Minibinder replacements against a bacterial SDR family oxidoreductase

The target was a bacterial oxidoreductase of the short-chain dehydrogenase/reductase (SDR) family. Its site was a largely helical surface, bordered by loops and strands, that mixed hydrophobic and charged side chains. Nothing described here was measured, and every structure and outcome is a computed prediction.

Target sequence: MRPVFDSHPPGPLRPCQVFREGMARGGSGAIVNISSMAAQRAITRVVGYAAAKAAVENLTRWLAVELAARYGAGLRVNAIAPGFFVGEQNRRLLLDEGGNLTPRGQSIIQHTPAGRFGEPDELVGTLLWLCSPASAFVNGVVVPVDGGFSAFSGI

Starting 78-residue binder: MKETFIITFDLKEYMEILDDDNSEEEKKRLVKALKDNLERDVREALSSLPEVESMEIEASYDAETKRLTVDVDVETSN

This is the structural model for those sequences.
């Protein structure tokens, strides 16, 4: 009876790899969580997205504050919220056997101002920035890399 | 409409950082605080949405897998 937000195999929303960034060789560490927007179902994109976003934001802020208080400002916690990227795990959700957009893929594109899915390489710049000294004063934030999807949805 | 969301976090790296400096009791207190904060913030975010008519939210932590799970049950107007 329970609706499942994962539109592929039934299952929970899966945040995000947690990285301990190799910035420790510079005397500091960065943890970057990557949350997955692709696991949200179309039925209640706003509600599911809002719940997941609030949870990721809370976890990120809480860990950032807690670790800084315990271990100092050199250990930072931030997150990336990817939009929709075509990968091997989600291809059936977004594209049919012939490579055409599924109804879910079409809806995502219509809600993405950039008008396209992202490419995996497009996460790398934000990840490297968050793990580098260039973001040394950035702590406790969630950065969307989503072609405007969350901005369009008002979240 | 009724929907259920399950949001799961892998806390392994965070708990490994804490293992070096904190007792098991201190780690339990931190996890409890995190669970309470997550429930509060998710509730607040969903309460701001006009289509949400009711909600139940529960955070749980599995110390063996170091996985934090937030179960969200909502009823919406459409």
């Amino acid at each position: 009876m329970r609706p499942v937000f994962d539109s592929h195999p039934p299952g929970p929303l899966r945040p995000c790899q947690v990285f301990r960034e190799g910035m420790a060789r510079g005397g500091s560490g960065a943890i970057v969580n990557i949350s997955s927007m692709a696991a949200q179902r179309a039925i209640t994109r706003v509600v599911g997205y809002a719940a997941a976003k609030a949870a990721v934001e809370n976890l990120t802020r809480w860990l950032a504050v807690e670790l800084a208080a315990r271990y100092g400002a050199g250990l930072r916690v931030n997150a990336i919220a990817p939009g929709f990227f075509v990968g091997e795990q989600n291809r059936r959700l977004l594209l049919d056997e012939g490579g055409n957009l599924t109804p879910r893929g079409q809806s995502i594109i219509q809600h993405t101002p950039a008008g396209r899915f992202g490419e995996p390489d497009e996460l790398v710049g934000t990840l490297l920035w968050l793990c580098s000294p260039a973001s040394a004063f950035v702590n406790g934030v969630v950065v969307p890399v989503d072609g405007g999807f969350s901005a369009f949805s008002g979240i | 409409m009724k929907e259920t969301f399950i949001i799961t976090f892998d806390l392994k790296e965070y708990m490994e950082i804490l293992d070096d400096d904190n007792s098991e009791e201190e780690k339990k207190r931190l996890v409890k605080a995190l669970k309470d904060n997550l429930e509060r913030d998710v509730r607040e975010a969903l309460s701001s949405l006009p289509e949400v008519e009711s909600m139940e939210i529960e955070a749980s932590y599995d110390a063996e897998t170091k996985r934090l799970t937030v179960d969200v049950d909502v009823e919406t107007s459409n």

Each trial applied replacements to the baseline, meaning the best binder so far, and was judged against it. Because replacements came in groups, the role of any single one is an inference.

Trial 1, p.Lys2Arg + p.Glu13Leu + p.Leu49Thr, was inferior to the starting design by the score. In the binder's first helix, Leu13 still packed against target Arg20 but could not form the salt bridge that Glu13 had. In a binder loop, Thr49 only grazed the target where the larger Leu49 had covered target Val46 and Val47. Either loss could have mattered, whereas binder position 2 made no stable contact in either form.

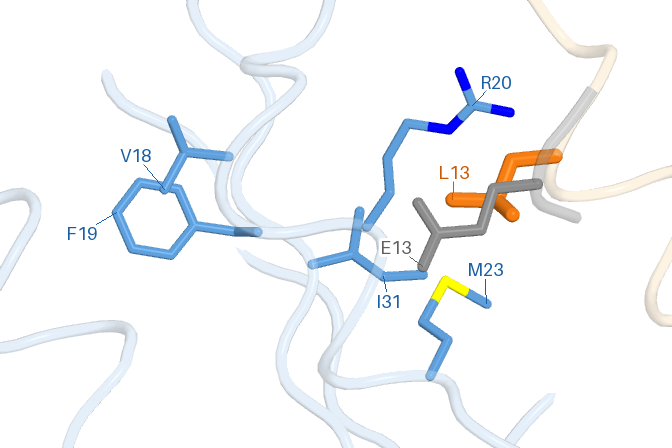
Binder p.Glu13Leu near target Val18, Arg20 and Ile31, with the old side chain gray, the new one orange and target residues blue. These views use one predicted model apiece and draw its polar contacts as dashes; the text follows the consensus of the predictions, so the two can differ.

With p.Glu3Asp + p.Ile17Trp + p.Asn37Leu in trial 2, predicted affinity fell sharply. Binder Trp17 kept the packing against target Tyr71 and Leu75 and reached Ala24, but lost the hydrogen bond that Ile17 had made to Tyr71 through the backbone. Binder Asp3 gained a hydrogen bond to target Thr44, and binder Leu37 settled against target Trp62. These mixed changes did not clearly explain so large a fall.

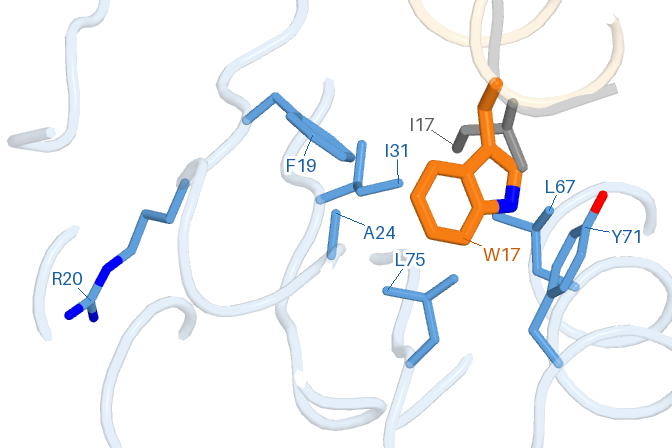
Binder p.Ile17Trp beside target Ala24, Tyr71 and Leu75.

In trial 3, p.Ala33Arg + p.Asn37Ser + p.Asp41Ala raised predicted affinity and became the baseline. All lay on the binder's second helix. Where Ala33 had hardly reached target Trp62, Arg33 lay against it and formed a salt bridge with target Glu66, despite the like charge of target Arg70 nearby. Binder Ala41 gave up the aspartate's bonds to target Asn58 and Arg61, while binder Ser37 took over hydrogen bonding to Asn58. Arginine plausibly suited this spot because it could both cover an aromatic ring and pair with an acid.

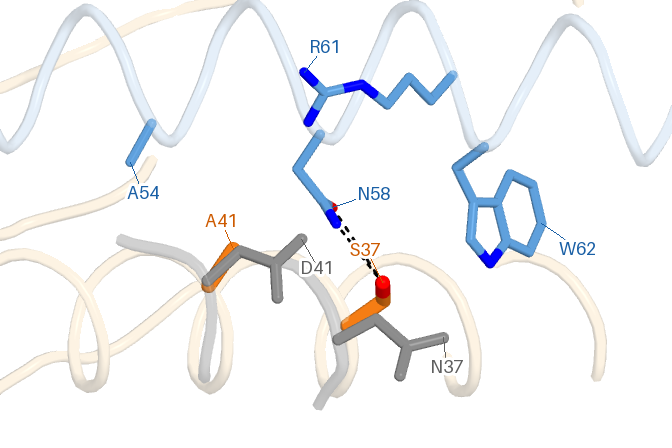
Binder p.Asp41Ala + p.Asn37Ser with target Asn58, Arg61 and Trp62.

Trial 4, p.Ile7Tyr + p.Val42Trp, was far inferior by the score. No reliable binding pose emerged, so the new contacts could not be read. In the baseline, binder Ile7 on the first strand and Val42 on the second helix had shared a patch around target Ala51 and Ala55. Alanines let a partner approach closely, and there was probably too little room for these aromatic rings.

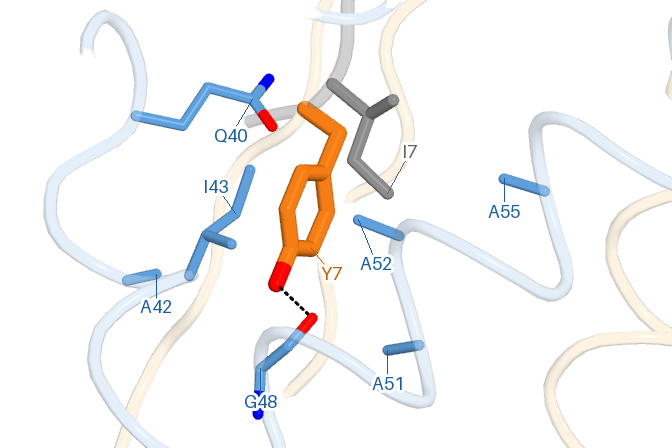
Binder p.Ile7Tyr near target Ala51, Ala52 and Ala55.

Trial 5 tested p.Met1Gly + p.Thr8Glu + p.Tyr14Leu, and predicted affinity was essentially unchanged, so the baseline stayed. Binder Leu14 kept the tyrosine's contact with target Leu63 and added Leu67, consistent with a hydrophobic side chain suiting that position. Binder Gly1 lost the methionine's packing on target Arg45, and binder Glu8 only brushed target Pro15. The pose shifted and salt bridges to target Arg45 and Arg70 disappeared, so gains and losses may have cancelled.

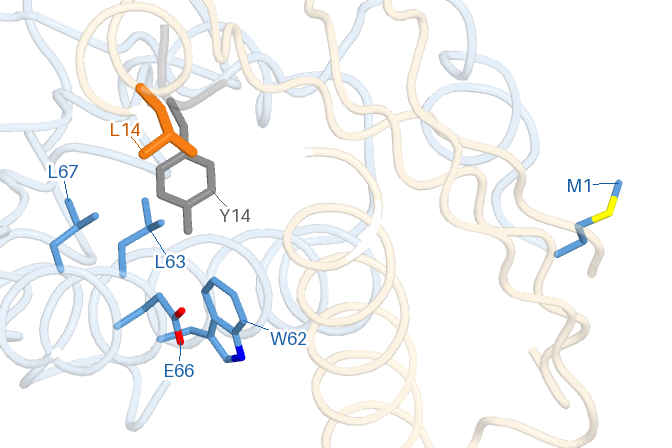
Binder p.Tyr14Leu beside target Trp62, Leu63 and Leu67.

The replacements p.Ile7Leu + p.Phe9Val + p.Leu11Lys in trial 6 lowered predicted affinity greatly. Binder Leu7 retained target Ala55 but lost Ala51 and Ala52. Binder Phe9 had spanned target Ala55, Val56 and Leu59, whereas the short Val9 scarcely reached Leu59. Binder Lys11 left target Leu59 for Gln17, and the pose moved. Much of the hydrophobic cover from the first strand and its adjoining loop was gone, a likely cause of the fall.

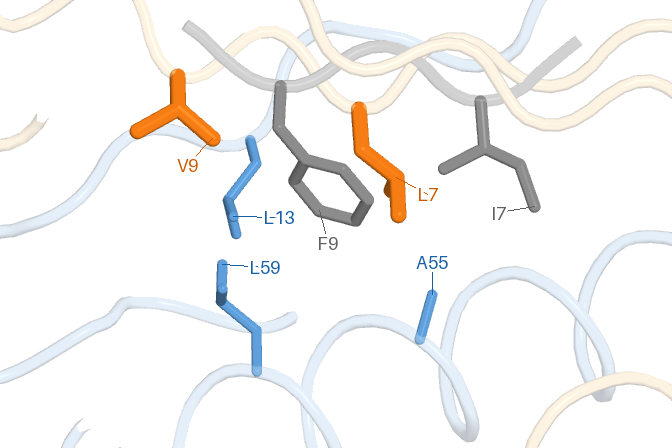
Binder p.Ile7Leu + p.Phe9Val near target Leu13, Ala55 and Leu59, with the old binder superimposed on the new pose.

In trial 7, p.Phe5Glu + p.Leu30Phe was superior by the score and was carried forward as the baseline. Binder Phe5 had rested on target Val47 and Gly48. Glu5 kept the Gly48 contact and formed salt bridges with target Arg41 and Arg45, so an acid appeared to suit this basic edge. On the second helix, Phe30 kept the leucine's contacts with target Trp62 and Glu66 and exchanged Arg70 for the hydrophobic Leu63. Either replacement could have driven the gain, which came despite a lost salt bridge between binder Glu26 and target Arg70.

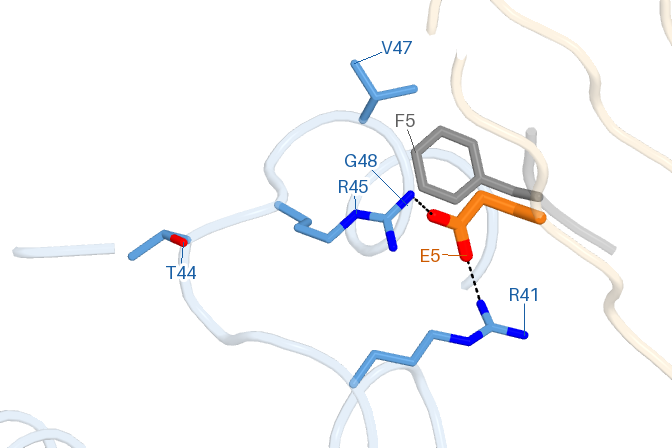
Binder p.Phe5Glu with target Arg41, Arg45, Val47 and Gly48.

Predicted affinity fell with p.Leu34Ile + p.Leu49Met in trial 8. Binder Leu34, on the second helix, had touched both target Leu59 and Trp62, but Ile34, which branches closer to the backbone, reached only Trp62. A backbone hydrogen bond between binder Leu38 and target Asn58 also vanished. Binder Met49 extended the leucine's contact with target Val47 to Val46 and Ala50, yet the wider coverage did not rescue the pair.

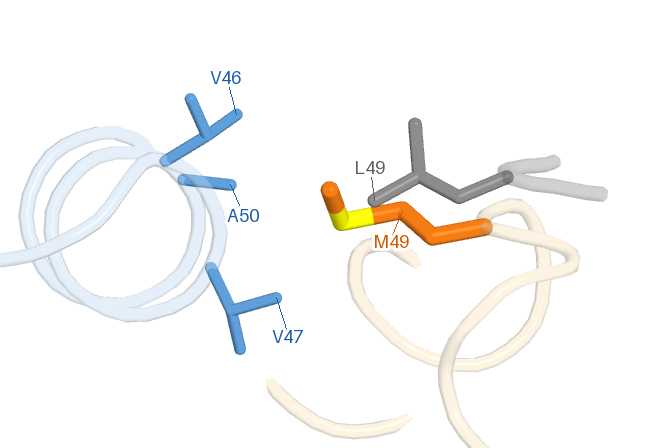
Binder p.Leu49Met beside target Val46, Val47 and Ala50.

Trial 9, p.Thr8Glu + p.Leu11Gln, proved inferior by the score. Neither binder position was strongly engaged: Glu8 lost a faint contact with target Pro15, and Gln11, like the leucine, only skimmed target Leu59. Elsewhere, binder Tyr14 lost target Val77. Since Glu8 had been part of the neutral trial 5, suspicion leaned toward the polar Gln11, although the direct contacts explained little.

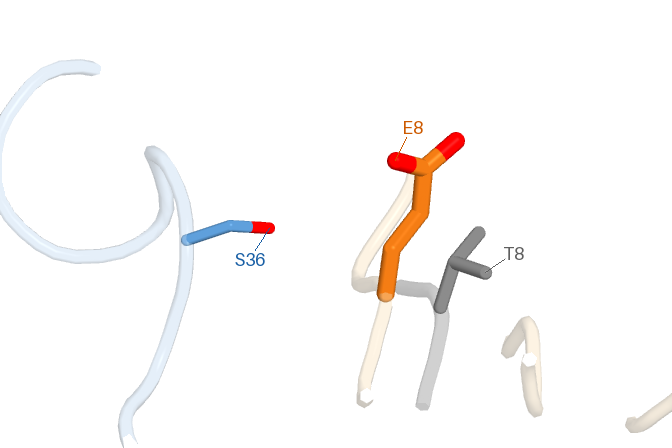
Binder p.Thr8Glu near target Ser36.

For trial 10, p.Leu11Gln + p.Asp20Arg + p.Ser77Asn, the fall in predicted affinity was large. Binder Gln11 now packed on target Leu59, and binder position 77 stayed clear of the target. Binder Arg20 brought a positive charge near target Arg25, where the aspartate had made no lasting contact. Repulsion may have contributed, as may the loss of contacts from binder Glu5 to target Arg41 and from binder Tyr14 to target Ile31 and Asn33.

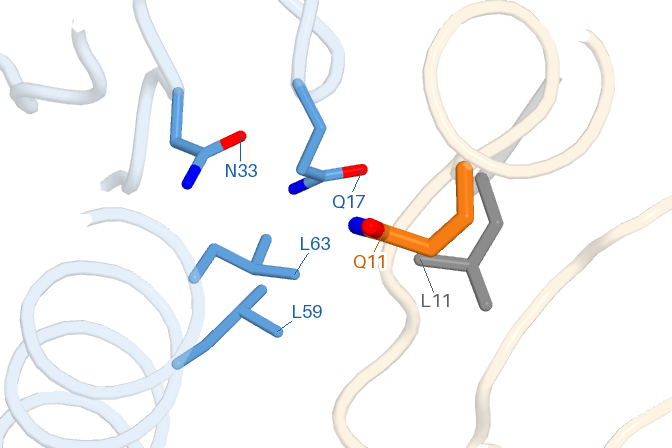
Binder p.Leu11Gln among target Gln17, Asn33, Leu59 and Leu63.

Trial 11 combined p.Asp10Ser + p.Glu13Met + p.Ile17Phe and was markedly inferior by the score. The pose shifted, with binder Met13 leaving target Gln17 and Val18 for Phe5 and Leu59, and binder Phe17 leaving target Phe19 and Tyr71 for Met1. Binder Ser10 made only glancing contacts, while binder Ile7 came off target Ala51 and Ala52. The original first-helix residues may therefore have helped position the whole binder.

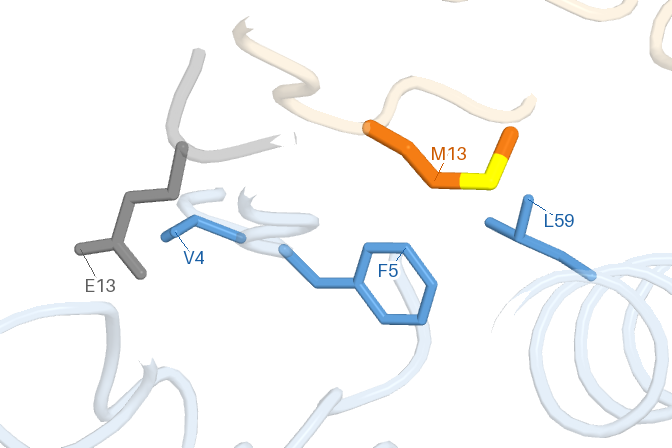
Binder p.Glu13Met near target Val4, Phe5 and Leu59, with the old binder superimposed on the new pose.

With p.Glu5Trp + p.Leu18Pro + p.Arg33Gln in trial 12, predicted affinity dropped steeply. The model found no trustworthy pose, so only the old contacts offered clues. Neutral side chains could not reproduce the salt bridges from binder Glu5 to target Arg41 and Arg45, or from binder Arg33 to target Glu66. Proline may also have distorted the binder's first helix, where Leu18 had rested against target Arg70 and Tyr71.

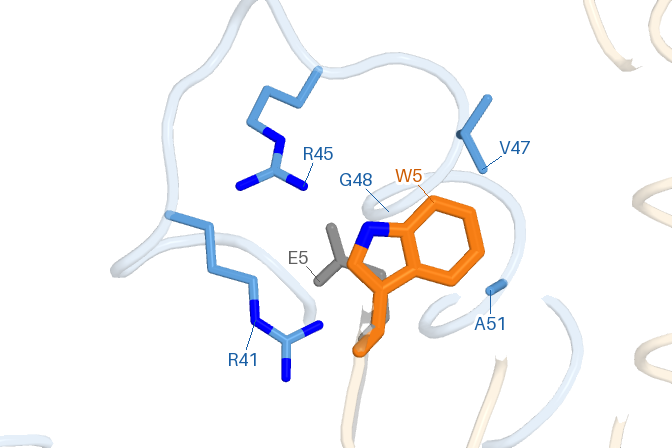
Binder p.Glu5Trp near target Arg41, Arg45 and Gly48, with the variant superimposed on the earlier design's pose.

In trial 13, p.Leu11Arg + p.Leu34Met + p.Val72Ile came out far inferior by the score. Binder Met34 preserved the contacts with target Leu59 and Trp62, Ile72 remained as peripheral as the valine, and Arg11 drifted from target Leu59 toward Pro15 and Asn33. These modest changes did not account for the outcome. The clearer losses were indirect, as binder Glu5, Ile7 and Tyr14 parted from target Arg41, Ala55 and Leu67, respectively.

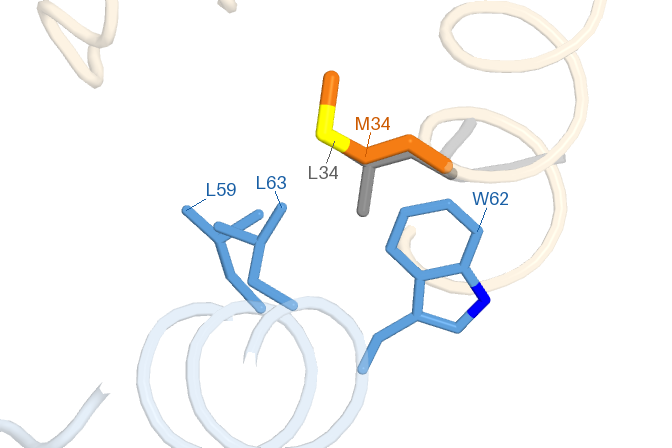
Binder p.Leu34Met beside target Leu59, Trp62 and Leu63.

Trial 14, p.Asp10Glu + p.Tyr14Arg + p.Asn22Ser, brought a large fall in predicted affinity. In this baseline, binder Tyr14 packed among target Ile31, Leu63, Leu67 and Val77 and hydrogen bonded to Asn33. Arg14 kept that bond but packed only on Leu63, suggesting that a charge fitted this hydrophobic cluster poorly. In the following binder loop, Ser22 held the hydrogen bond to target Arg70 but lost the one to Tyr71. Binder Glu10 hardly engaged the target.

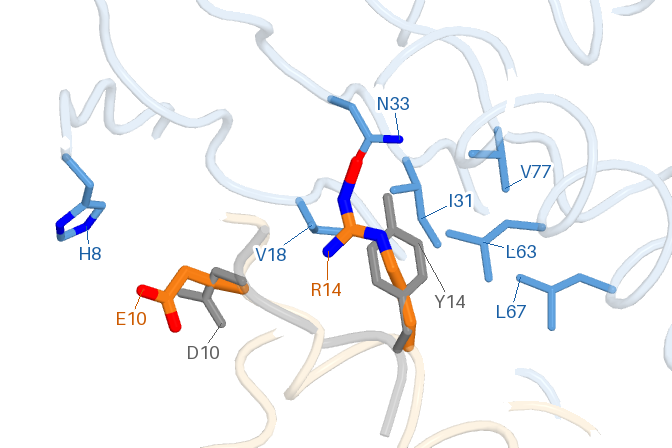
Binder p.Tyr14Arg + p.Asp10Glu with target His8, Ile31, Asn33, Leu63, Leu67 and Val77.

The pair p.Arg33Val + p.Leu34Phe in trial 15 was much inferior by the score. Binder Val33 still touched target Trp62 but lost the salt bridge to Glu66, and relief from the like charge of target Arg70 did not make up the difference. Binder Phe34 added target Leu63 to the leucine's contacts, while binder Tyr14 lost target Leu67. The missing bridge and crowding by the new ring were both plausible causes.

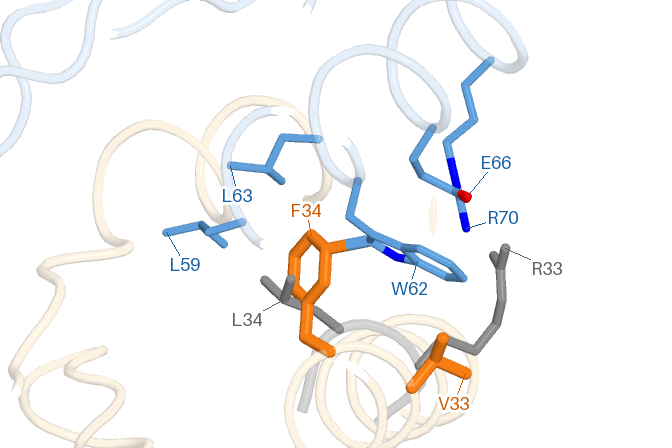
Binder p.Leu34Phe + p.Arg33Val with target Leu59, Trp62, Leu63, Glu66 and Arg70.

Predicted affinity fell far below the baseline with p.Ile6Met + p.Ile7Phe + p.Ala41Thr in trial 16. Binder Met6 touched target Pro12 but lacked the isoleucine's backbone hydrogen bond to target Arg41. Binder Phe7 kept target Ala51 and Ala52 but traded Ala55 for Arg14. Binder Thr41 gained packing on target Ala54 and a hydrogen bond to Asn58. Together with the tyrosine and leucine variants, this hinted that position 7 depended on isoleucine's shape as well as its hydrophobicity.

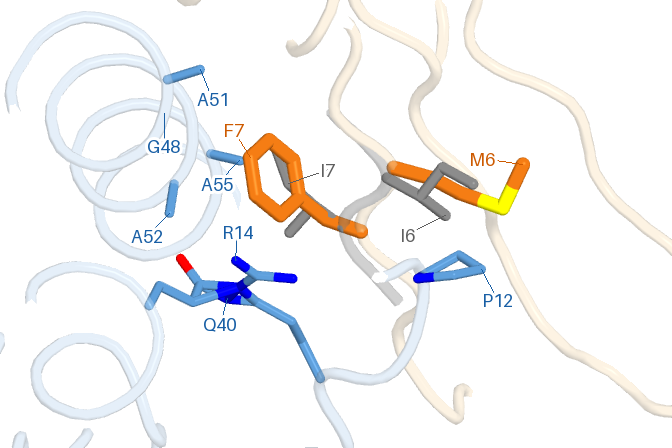
Binder p.Ile7Phe + p.Ile6Met near target Pro12, Arg14, Ala51, Ala52 and Ala55.

Trial 17, p.Asp10Tyr + p.Tyr14Glu + p.Ser37Phe, also lowered predicted affinity substantially. In a shifted pose, binder Glu14 kept target Ile31 and Leu63 but lost Leu67, Val77 and the bond to Asn33. Binder Phe37 stayed on target Trp62 without the serine's hydrogen bond to Asn58, and binder Tyr10 merely brushed target Val18. A charge of either sign at position 14 had now accompanied a large fall, as had both hydrophobic replacements at position 37.

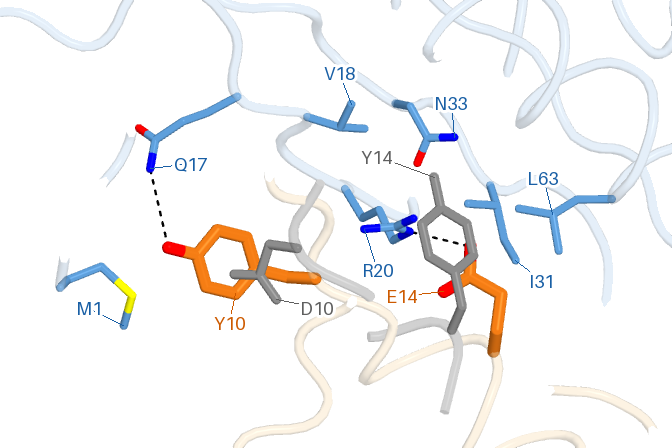
Binder p.Tyr14Glu + p.Asp10Tyr near target Val18, Ile31, Asn33 and Leu63.

The best design was the trial 7 baseline, carrying p.Phe5Glu + p.Leu30Phe + p.Ala33Arg + p.Asn37Ser + p.Asp41Ala. It was superior to the start by the score, and its interface was predicted with confidence.

Final sequence: MKETEIITFDLKEYMEILDDDNSEEEKKRFVKRLKDSLERAVREALSSLPEVESMEIEASYDAETKRLTVDVDVETSN

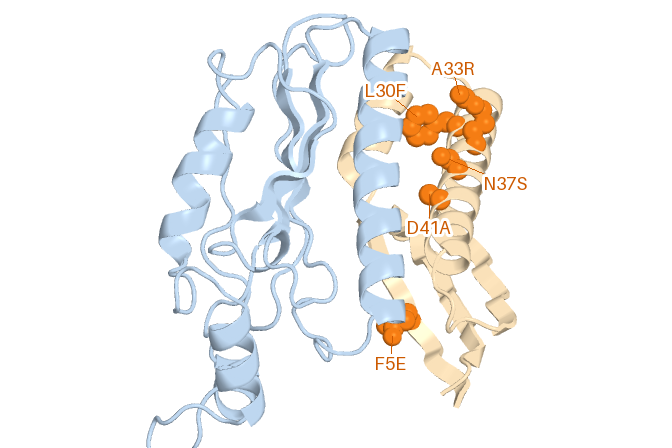
The final complex, with the target pale blue, the binder pale orange and side chains that differ from the start as orange spheres.

The predictions favored a closely fitted hydrophobic centre. Binder Ile7 and Val42 covered the alanine patch around target Ala51 and Ala55, while binder Phe9, Phe30, Leu34 and Leu38 covered the stretch from target Ala55 to Leu63. Binder Leu46 and Leu49 rested on target Val47, and Ile17 and Leu18 on target Tyr71. Binder position 14 appeared to need an uncharged, hydrophobic side chain beside target Leu63 and Leu67, either tyrosine or, on an earlier baseline, leucine.

Around that centre, the predictions favored complementary polar groups: an acid at binder position 5 for target Arg41 and Arg45, arginine at 33 for target Trp62 and Glu66, small residues at 37 and 41 beside target Asn58, with Ser37 supplying a hydrogen bond, and asparagine at 22 for target Arg70 and Tyr71. They disfavored designs with aromatic rings at binder positions 7, 17 or 42, a small side chain at 9, polar or charged residues at 11, a charge at 14, or substitutes for Glu13, Leu34 or Leu49. None of these replacements was tested alone, so each preference remained provisional.